Scientist: The target is a 4'-phosphopantetheinyl transferase domain-containing protein from Eubacteriales, with this sequence: MTGIDVADVNRIERLLKYNPTFLDSLFCAEEKEYLALRGNNPETIAEFLSLKEAALKALDAREKSDGYSLVEVRVLPNGRHGLVLKGEFRDKKVSASIFHTENNAVAVAETAEN

The starting binder is a nanobody, numbered sequentially along its chain: QVQLQESGGGLVQAGGSLRLSCAASRSLGRGTVLNWYRQPPGMQRELVATIFPRDITNYADSVKGRFTISRDRARNTVYLQMNSLKPEDTGVYYCNAEGLFKRGDDEYDYWGQGTQVTVSS

Modelled complex:
Amino acid sequence: MTGIDVADVNRIERLLKYNPTFLDSLFCAEEKEYLALRGNNPETIAEFLSLKEAALKALDAREKSDGYSLVEVRVLPNGRHGLVLKGEFRDKKVSASIFHTENNAVAVAETAEN
Amino acid sequence: QVQLQESGGGLVQAGGSLRLSCAASRSLGRGTVLNWYRQPPGMQRELVATIFPRDITNYADSVKGRFTISRDRARNTVYLQMNSLKPEDTGVYYCNAEGLFKRGDDEYDYWGQGTQVTVSS
């Protein structure tokens, strides 16, 4: 299964102006700690968000309203993004790649099986 | 395409209560941010309340403690419970759904047509 998503950096920047606790709606403590080390910049937030959504799409989890708590992003020592899967997905394997356009973070994710 | 329809507005005495509803024509994506805005007579539209993913909420200072935003995912409906209403709360109230992504069902910027709330002194 393959999932693709595109997160809009400018839209995320605008939403952060409303309420910094917006990040609590999307990210766990470990993710928020890393994002804070990066100054909560909208580009890094967009990367994390697009990765989480693309992974959930690859897992066929469209109807999981709490899905953001089931997929967590980690930044590995080599600078690549890793995914930690939780709950019902903890035994699944998903790989993901991310790249940027001018104002977007684009993530592609796929399940390791099939 | 999502259509949003507000209801529940009307005329109410100061100190009274109203509950506004906003029904979406289909379920919205998990990353959707839902807002209530209001436009007082002769003034610019202003943000009143927001409900974020996982039901985290935020309010304008002028309504904190009096208004509560909530939602019923099964009914695709967001609510604004307005208590202790003041004449200053008079205006047209708009529901807004804002997506985080440019693709798929998690789109973009949808607005309802508005519902009038009038608070008499």

Where do they meet?

Colleague: All the structures and binding outcomes here are computed, not measured. The nanobody's CDR3 lies along the target's Asp5 to Asp8 strand and reaches helix residues including Arg11, Arg14 and Leu49. CDR2 covers the target's Asn19 to Leu26 stretch, and Arg30 in CDR1 sits between the target's Glu53 and its Ala61 to Ser65 loop. Each round is compared with the parent, the best design so far.

Scientist: For the first round, how would you classify P53I/E98A?

Colleague: As strongly affinity-reducing, by prediction. In the parent, CDR2's Pro53 rests against the target's Ser25 and Leu26, and CDR3's Glu98 forms salt bridges with its Arg11 and Arg14. Alanine gives up that charge, and isoleucine lacks proline's backbone constraint. Either could matter, but the variant can't be placed reliably, so the cause stays open.

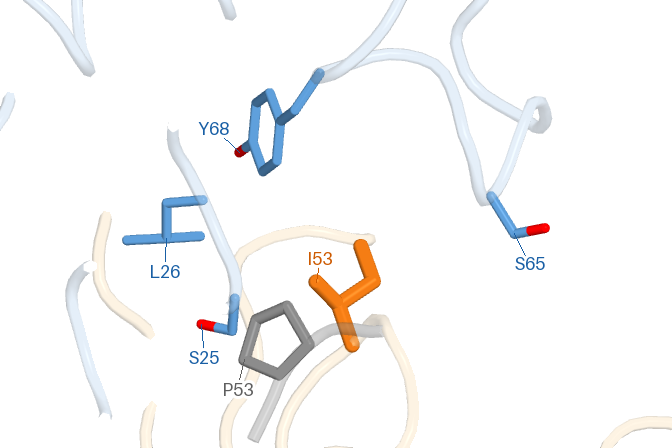
P53I with the target's Ser25, Leu26, Ser65 and Tyr68; in close-ups the old side chain is gray, the new one orange and the target's residues blue. These views use one predicted model apiece and draw its polar contacts as dashes; the discussion ignores those that don't recur across predictions.

Scientist: If we swap in F101P, does the binder hold on any differently?

Colleague: Yes, its predicted hold is far weaker. CDR3's Phe101 spans the target's Asp5, Ala7, Leu49 and Glu53. Proline has less reach and may distort the backbone beside Lys102, which pairs with the target's strand. That is inference, since no dependable binding mode emerges.

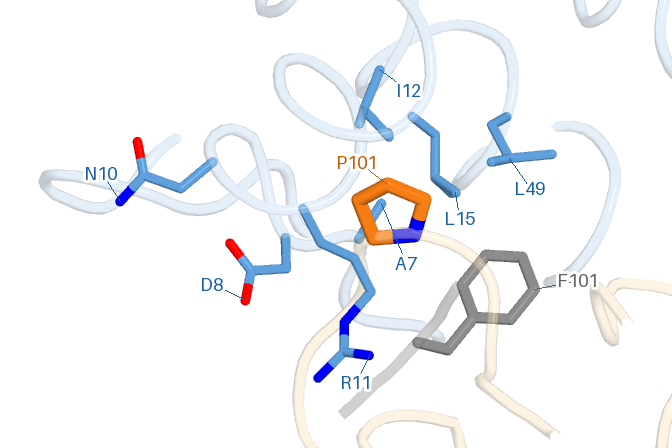
F101P laid onto the parent's pose, with target residues including Ala7, Asp8, Arg11 and Leu49.

Scientist: Can G31L/F101A out-bind the parent?

Colleague: No, it is predicted to fall short. CDR1's Gly31 only grazes the target's Tyr68, and leucine adds bulk there, while alanine probably leaves Phe101's space unfilled. The variant's placement is uncertain, and neither swap can be blamed alone.

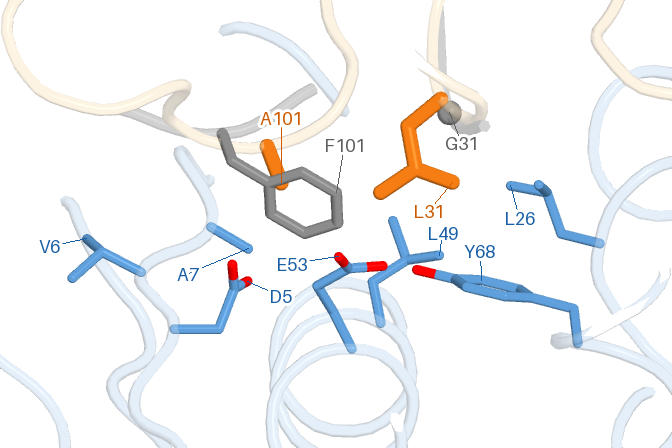
G31L/F101A with target residues including Asp5, Ala7, Leu49, Glu53 and Tyr68.

Scientist: Is binding impaired by F52L/F101M?

Colleague: Not at all; predicted binding is enhanced, and this becomes the parent. In CDR2, Leu52 keeps phenylalanine's contacts with the target's Asn19 and Phe22 and adds Thr21 and Ser25. Met101 keeps its predecessor's partners and adds Val6 and Ser50. Nonpolar side chains that are more flexible than a ring may fit these surfaces better, though I can't divide the credit. The gain comes despite the binder's Glu98 losing its salt bridge to Arg11.

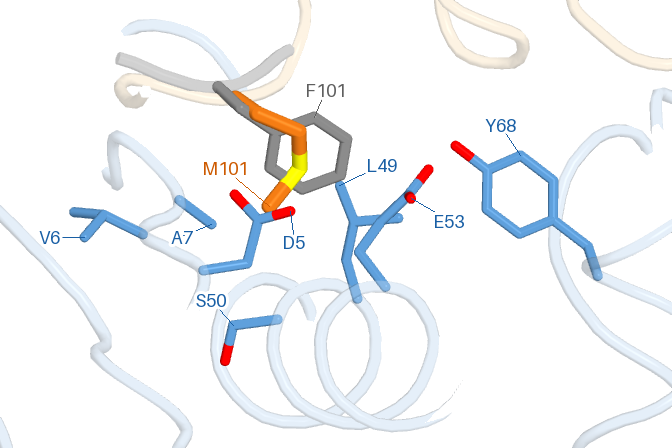
F101M with target residues including Asp5, Val6, Ala7, Leu49, Ser50 and Glu53.

Scientist: Will G99S/R103I let the binder engage the target more strongly?

Colleague: Yes, more strongly in the predictions, so both CDR3 swaps carry forward. Arg103 has no stable partner, whereas Ile103 lies against the target's Asp5 and Val6. A branched, nonpolar side chain plausibly suits that strand. Ser99 loses glycine's backbone hydrogen bond to the target's Arg11 and merely brushes it, but its own effect isn't isolated.

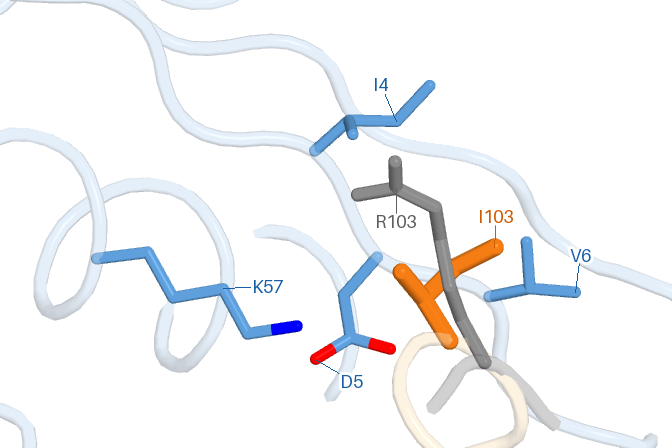
R103I with the target's Ile4, Asp5, Val6 and Lys57.

Scientist: Where does G104P/Y108Q land: affinity-enhancing, affinity-reducing or neutral?

Colleague: It is predicted to be affinity-enhancing, and it's the new parent. Neither old CDR3 residue contacts the target consistently. Now Gln108 leans on the target's Arg11, and the neighboring Asp109 gains a salt bridge to that arginine. Pro104 just skims the target's Lys57, to which Ile103 gains a backbone hydrogen bond. Proline may steady the loop while glutamine helps it approach Arg11.

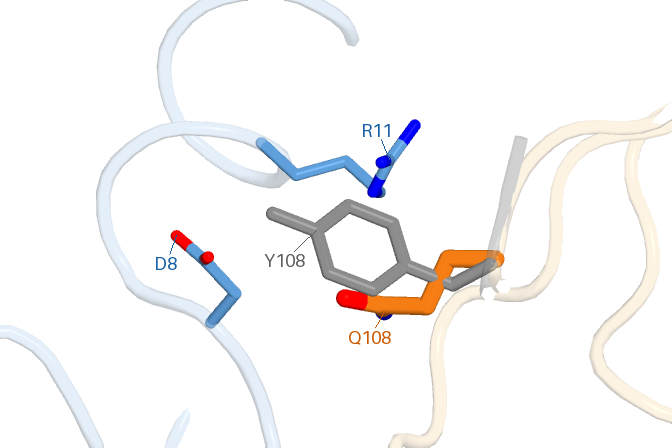
Y108Q with the target's Asp8 and Arg11.

Scientist: With L52Y/P53L swapped in, does the hold change?

Colleague: Yes, the modelled hold weakens greatly. Tyr52 adds a hydrogen bond to the target's Asn19 but loses leucine's contact with Ser25. Leu53 leaves proline's place at Ser25 and Leu26 for Tyr68. The binder's Ile56 and Asn58 also lose the target's Thr21, suggesting that CDR2 shifts in a way the new contacts can't repay.

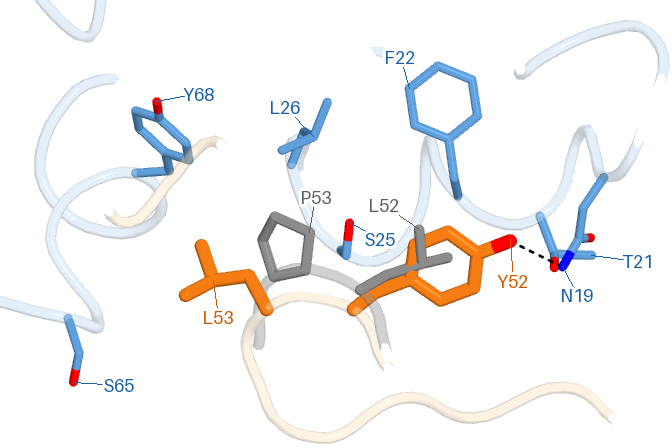
L52Y/P53L with target residues including Asn19, Phe22, Ser25, Leu26 and Tyr68.

Scientist: Can R54K out-bind the parent?

Colleague: No, the prediction is a tie, and the parent stays. In CDR2, Arg54 touches the target's Ser25 and hydrogen-bonds to the backbone of Asp24. Lysine keeps the Ser25 contact and the charge but drops the bond, which therefore seems dispensable.

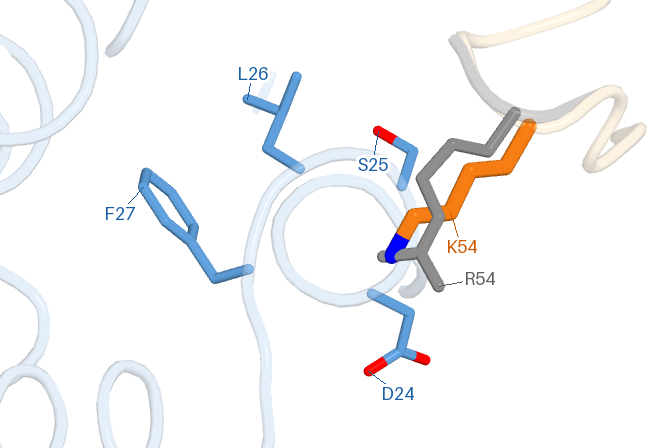
R54K with the target's Asp24, Ser25, Leu26 and Phe27.

Scientist: Does I56S impair binding?

Colleague: No, predicted binding is preserved, though not improved, so we keep the parent. CDR2's Ile56 lies across the target's Thr21, Asp24 and Ser25. Serine trades that for a hydrogen bond to Thr21, while the binder's Asn58 loses its own. This polar patch apparently doesn't require a hydrophobic partner.

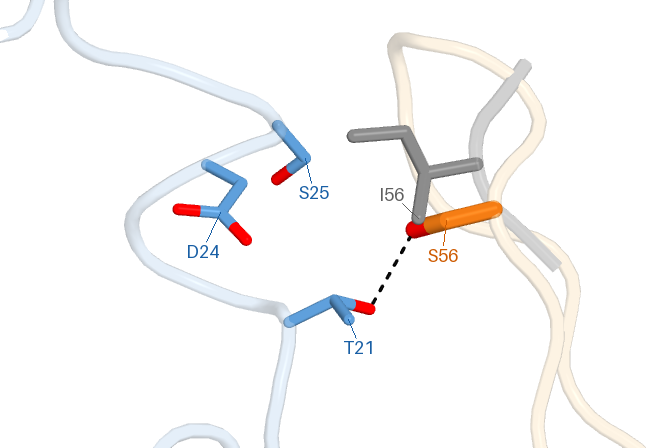
I56S with the target's Thr21, Asp24 and Ser25.

Scientist: Will K102G make for stronger engagement?

Colleague: No, the computed engagement is weaker. Glycine keeps CDR3's backbone hydrogen bond with the target's Val6, but loses lysine's packing, its salt bridge with Asp8 and its hydrogen bond to Asn104. Next door, Ile103 slips off the target's Ile4 and Asp5. The lysine seems both to match the acidic strand and to hold its neighbor in place.

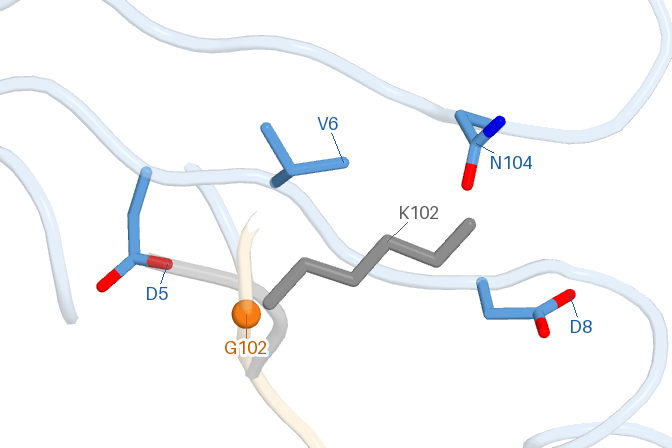
K102G with the target's Asp5, Val6, Asp8 and Asn104.

Scientist: How would you classify R54P/N58I?

Colleague: Its predicted affinity is sharply reduced. Pro54 loses the bond to the target's Asp24 backbone and hardly reaches Ser25. Ile58 can't make asparagine's hydrogen bonds to Asn19 and Thr21. Since lysine loses the Asp24 bond without penalty, I suspect a distorted CDR2, the lost charge or the missing Asn58 bonds, but can't separate them.

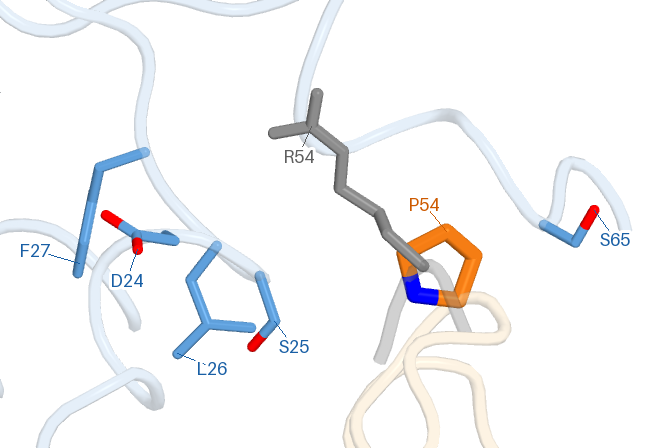
R54P with the target's Asp24, Ser25, Leu26, Phe27 and Ser65.

Scientist: If we swap in L52F/Q108Y, restoring those starting residues, is the hold any different?

Colleague: Yes, it is expected to be much weaker. Phe52 keeps the target's Asn19 and Phe22 but misses Ser25, and the binder's Val33 loses the target's Leu15. Tyr108 leaves Arg11, and Asp109's salt bridge goes too. This supports leucine and glutamine as a pair, without showing which matters more.

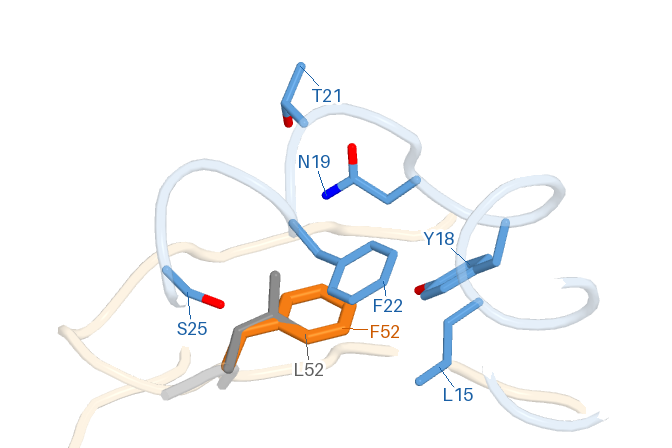
L52F with target residues including Leu15, Asn19, Phe22 and Ser25.

Scientist: Can R30K out-bind the parent?

Colleague: No, it falls short in the predictions. Lysine keeps CDR1's salt bridge with the target's Glu53 and the hydrogen bond to Arg62's backbone. It loses the backbone bonds to Ala61 and Lys64, along with contact with Leu56 and Ser65. Charge alone seems insufficient: arginine's broad guanidinium group can serve several backbone oxygens at once.

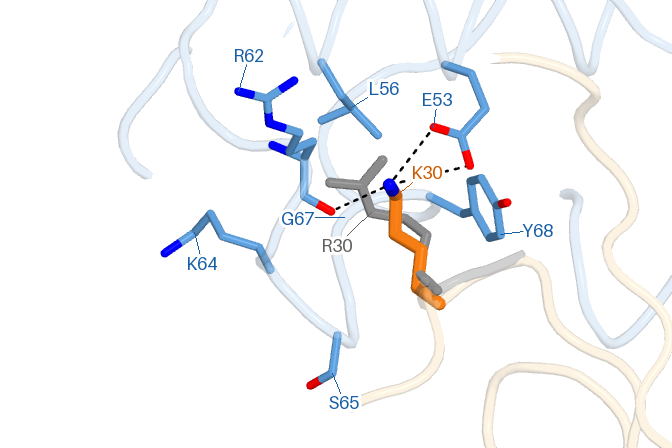
R30K with target residues including Glu53, Leu56, Arg62, Lys64 and Ser65.

Scientist: Is binding impaired by R54Y/I103D?

Colleague: Yes, it's predicted to be impaired. Tyr54 leaves the target's Asp24 and Ser25 to hydrogen-bond with Asp66 and Ser69. Asp103 loses isoleucine's packing along Ile4 to Val6 and its backbone bonds to Asp5 and Lys57, and Lys102's salt bridge with Asp8 breaks. Repulsion from that acidic strand is plausible, though the tyrosine may contribute as well.

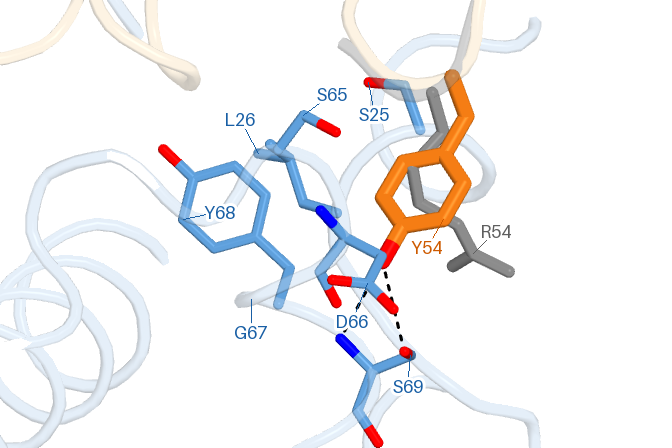
R54Y with target residues including Ser25, Asp66, Tyr68 and Ser69.

Scientist: Will I56Q/E98Q let the binder engage more strongly?

Colleague: No, less strongly, going by the prediction. Gln56 keeps the target's Thr21 and Ser25 but loses Asp24. Gln98 has roughly glutamate's shape without its charge, and the salt bridges to Arg11 and Arg14 vanish. Since position 56 tolerates serine, the lost charge is the likelier cause, although that isn't isolated.

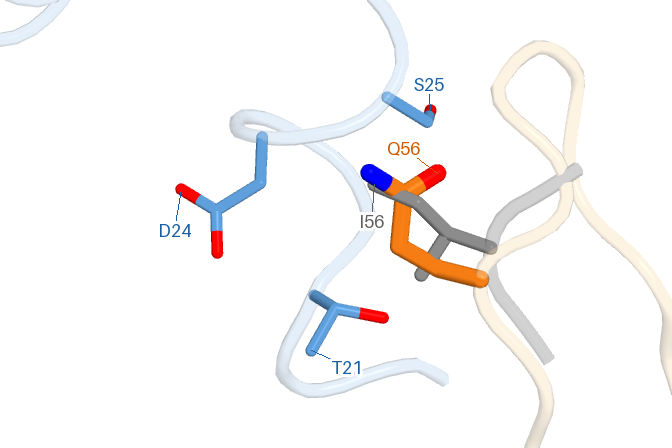
I56Q with the target's Thr21, Asp24 and Ser25.

Scientist: And how does I56N classify?

Colleague: As affinity-enhancing in the predictions, making it the parent. Asn56 also keeps the target's Thr21 and Ser25 and loses Asp24, so its own contacts don't explain the gain. Nearby, the binder's Arg54 adds a hydrogen bond to the backbone of Phe27, and Asn58 trades its bonds to Asn19 and Thr21 for one to Tyr18's backbone. Asparagine may let CDR2 settle differently.

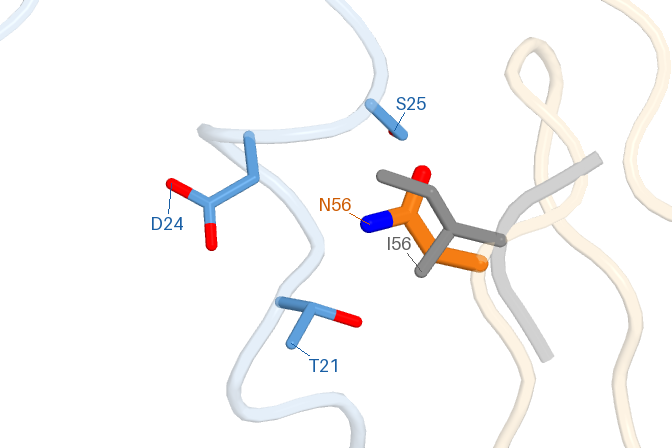
I56N with the target's Thr21, Asp24 and Ser25.

Scientist: Does swapping in T57S alter the hold?

Colleague: Not really; the predicted hold is about the same, and the parent stays. Either residue at this CDR2 position only brushes the target's Thr21. Asn56 switches from resting against Thr21 to hydrogen-bonding with it, with no clear benefit.

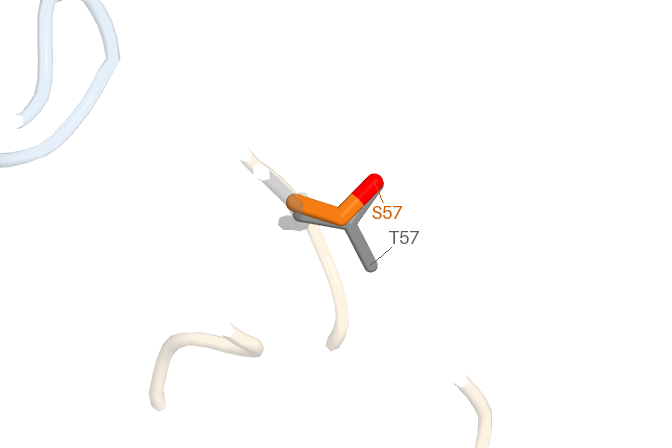
T57S, with no target residue close enough to be drawn.

Scientist: Which design comes out best overall?

Colleague: The one carrying F52L/I56N/G99S/F101M/R103I/G104P/Y108Q. It is predicted to bind far better than the start, with a confidently modelled interface. Its sequence is: QVQLQESGGGLVQAGGSLRLSCAASRSLGRGTVLNWYRQPPGMQRELVATILPRDNTNYADSVKGRFTISRDRARNTVYLQMNSLKPEDTGVYYCNAESLMKIPDDEQDYWGQGTQVTVSS

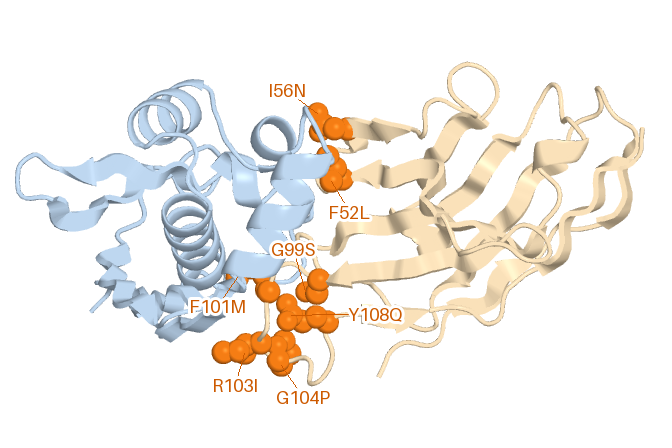
The whole final complex, with the target pale blue, the binder pale orange and side chains that differ from the start as orange spheres.

Scientist: So what does this target want from a binder?

Colleague: The predictions favor arginine at the binder's position 30, for the target's Glu53 and the adjoining loop backbone, and lysine at 102, for Asp8. Single swaps support both. Around that lysine they favor nonpolar side chains: Leu100, retained throughout, against the target's Phe22, Leu26 and Leu49, a long, flexible Met101, and Ile103 along the strand. The target's Arg11 and Arg14 appear to want an acid at 98, with Gln108 and Asp109 also meeting Arg11.

In CDR2, they favor Leu52 and Pro53 against the target's Phe22 to Leu26 stretch, arginine or lysine at 54, and asparagine at 56 and 58, while 57 accepts serine or threonine. Avoid proline at 101, glycine at 102 and lysine at 30. With less certainty, because these come from paired swaps, avoid aromatics at 52, replacing Pro53, proline at 54, neutralizing Glu98, alanine at 101 and an acid at 103.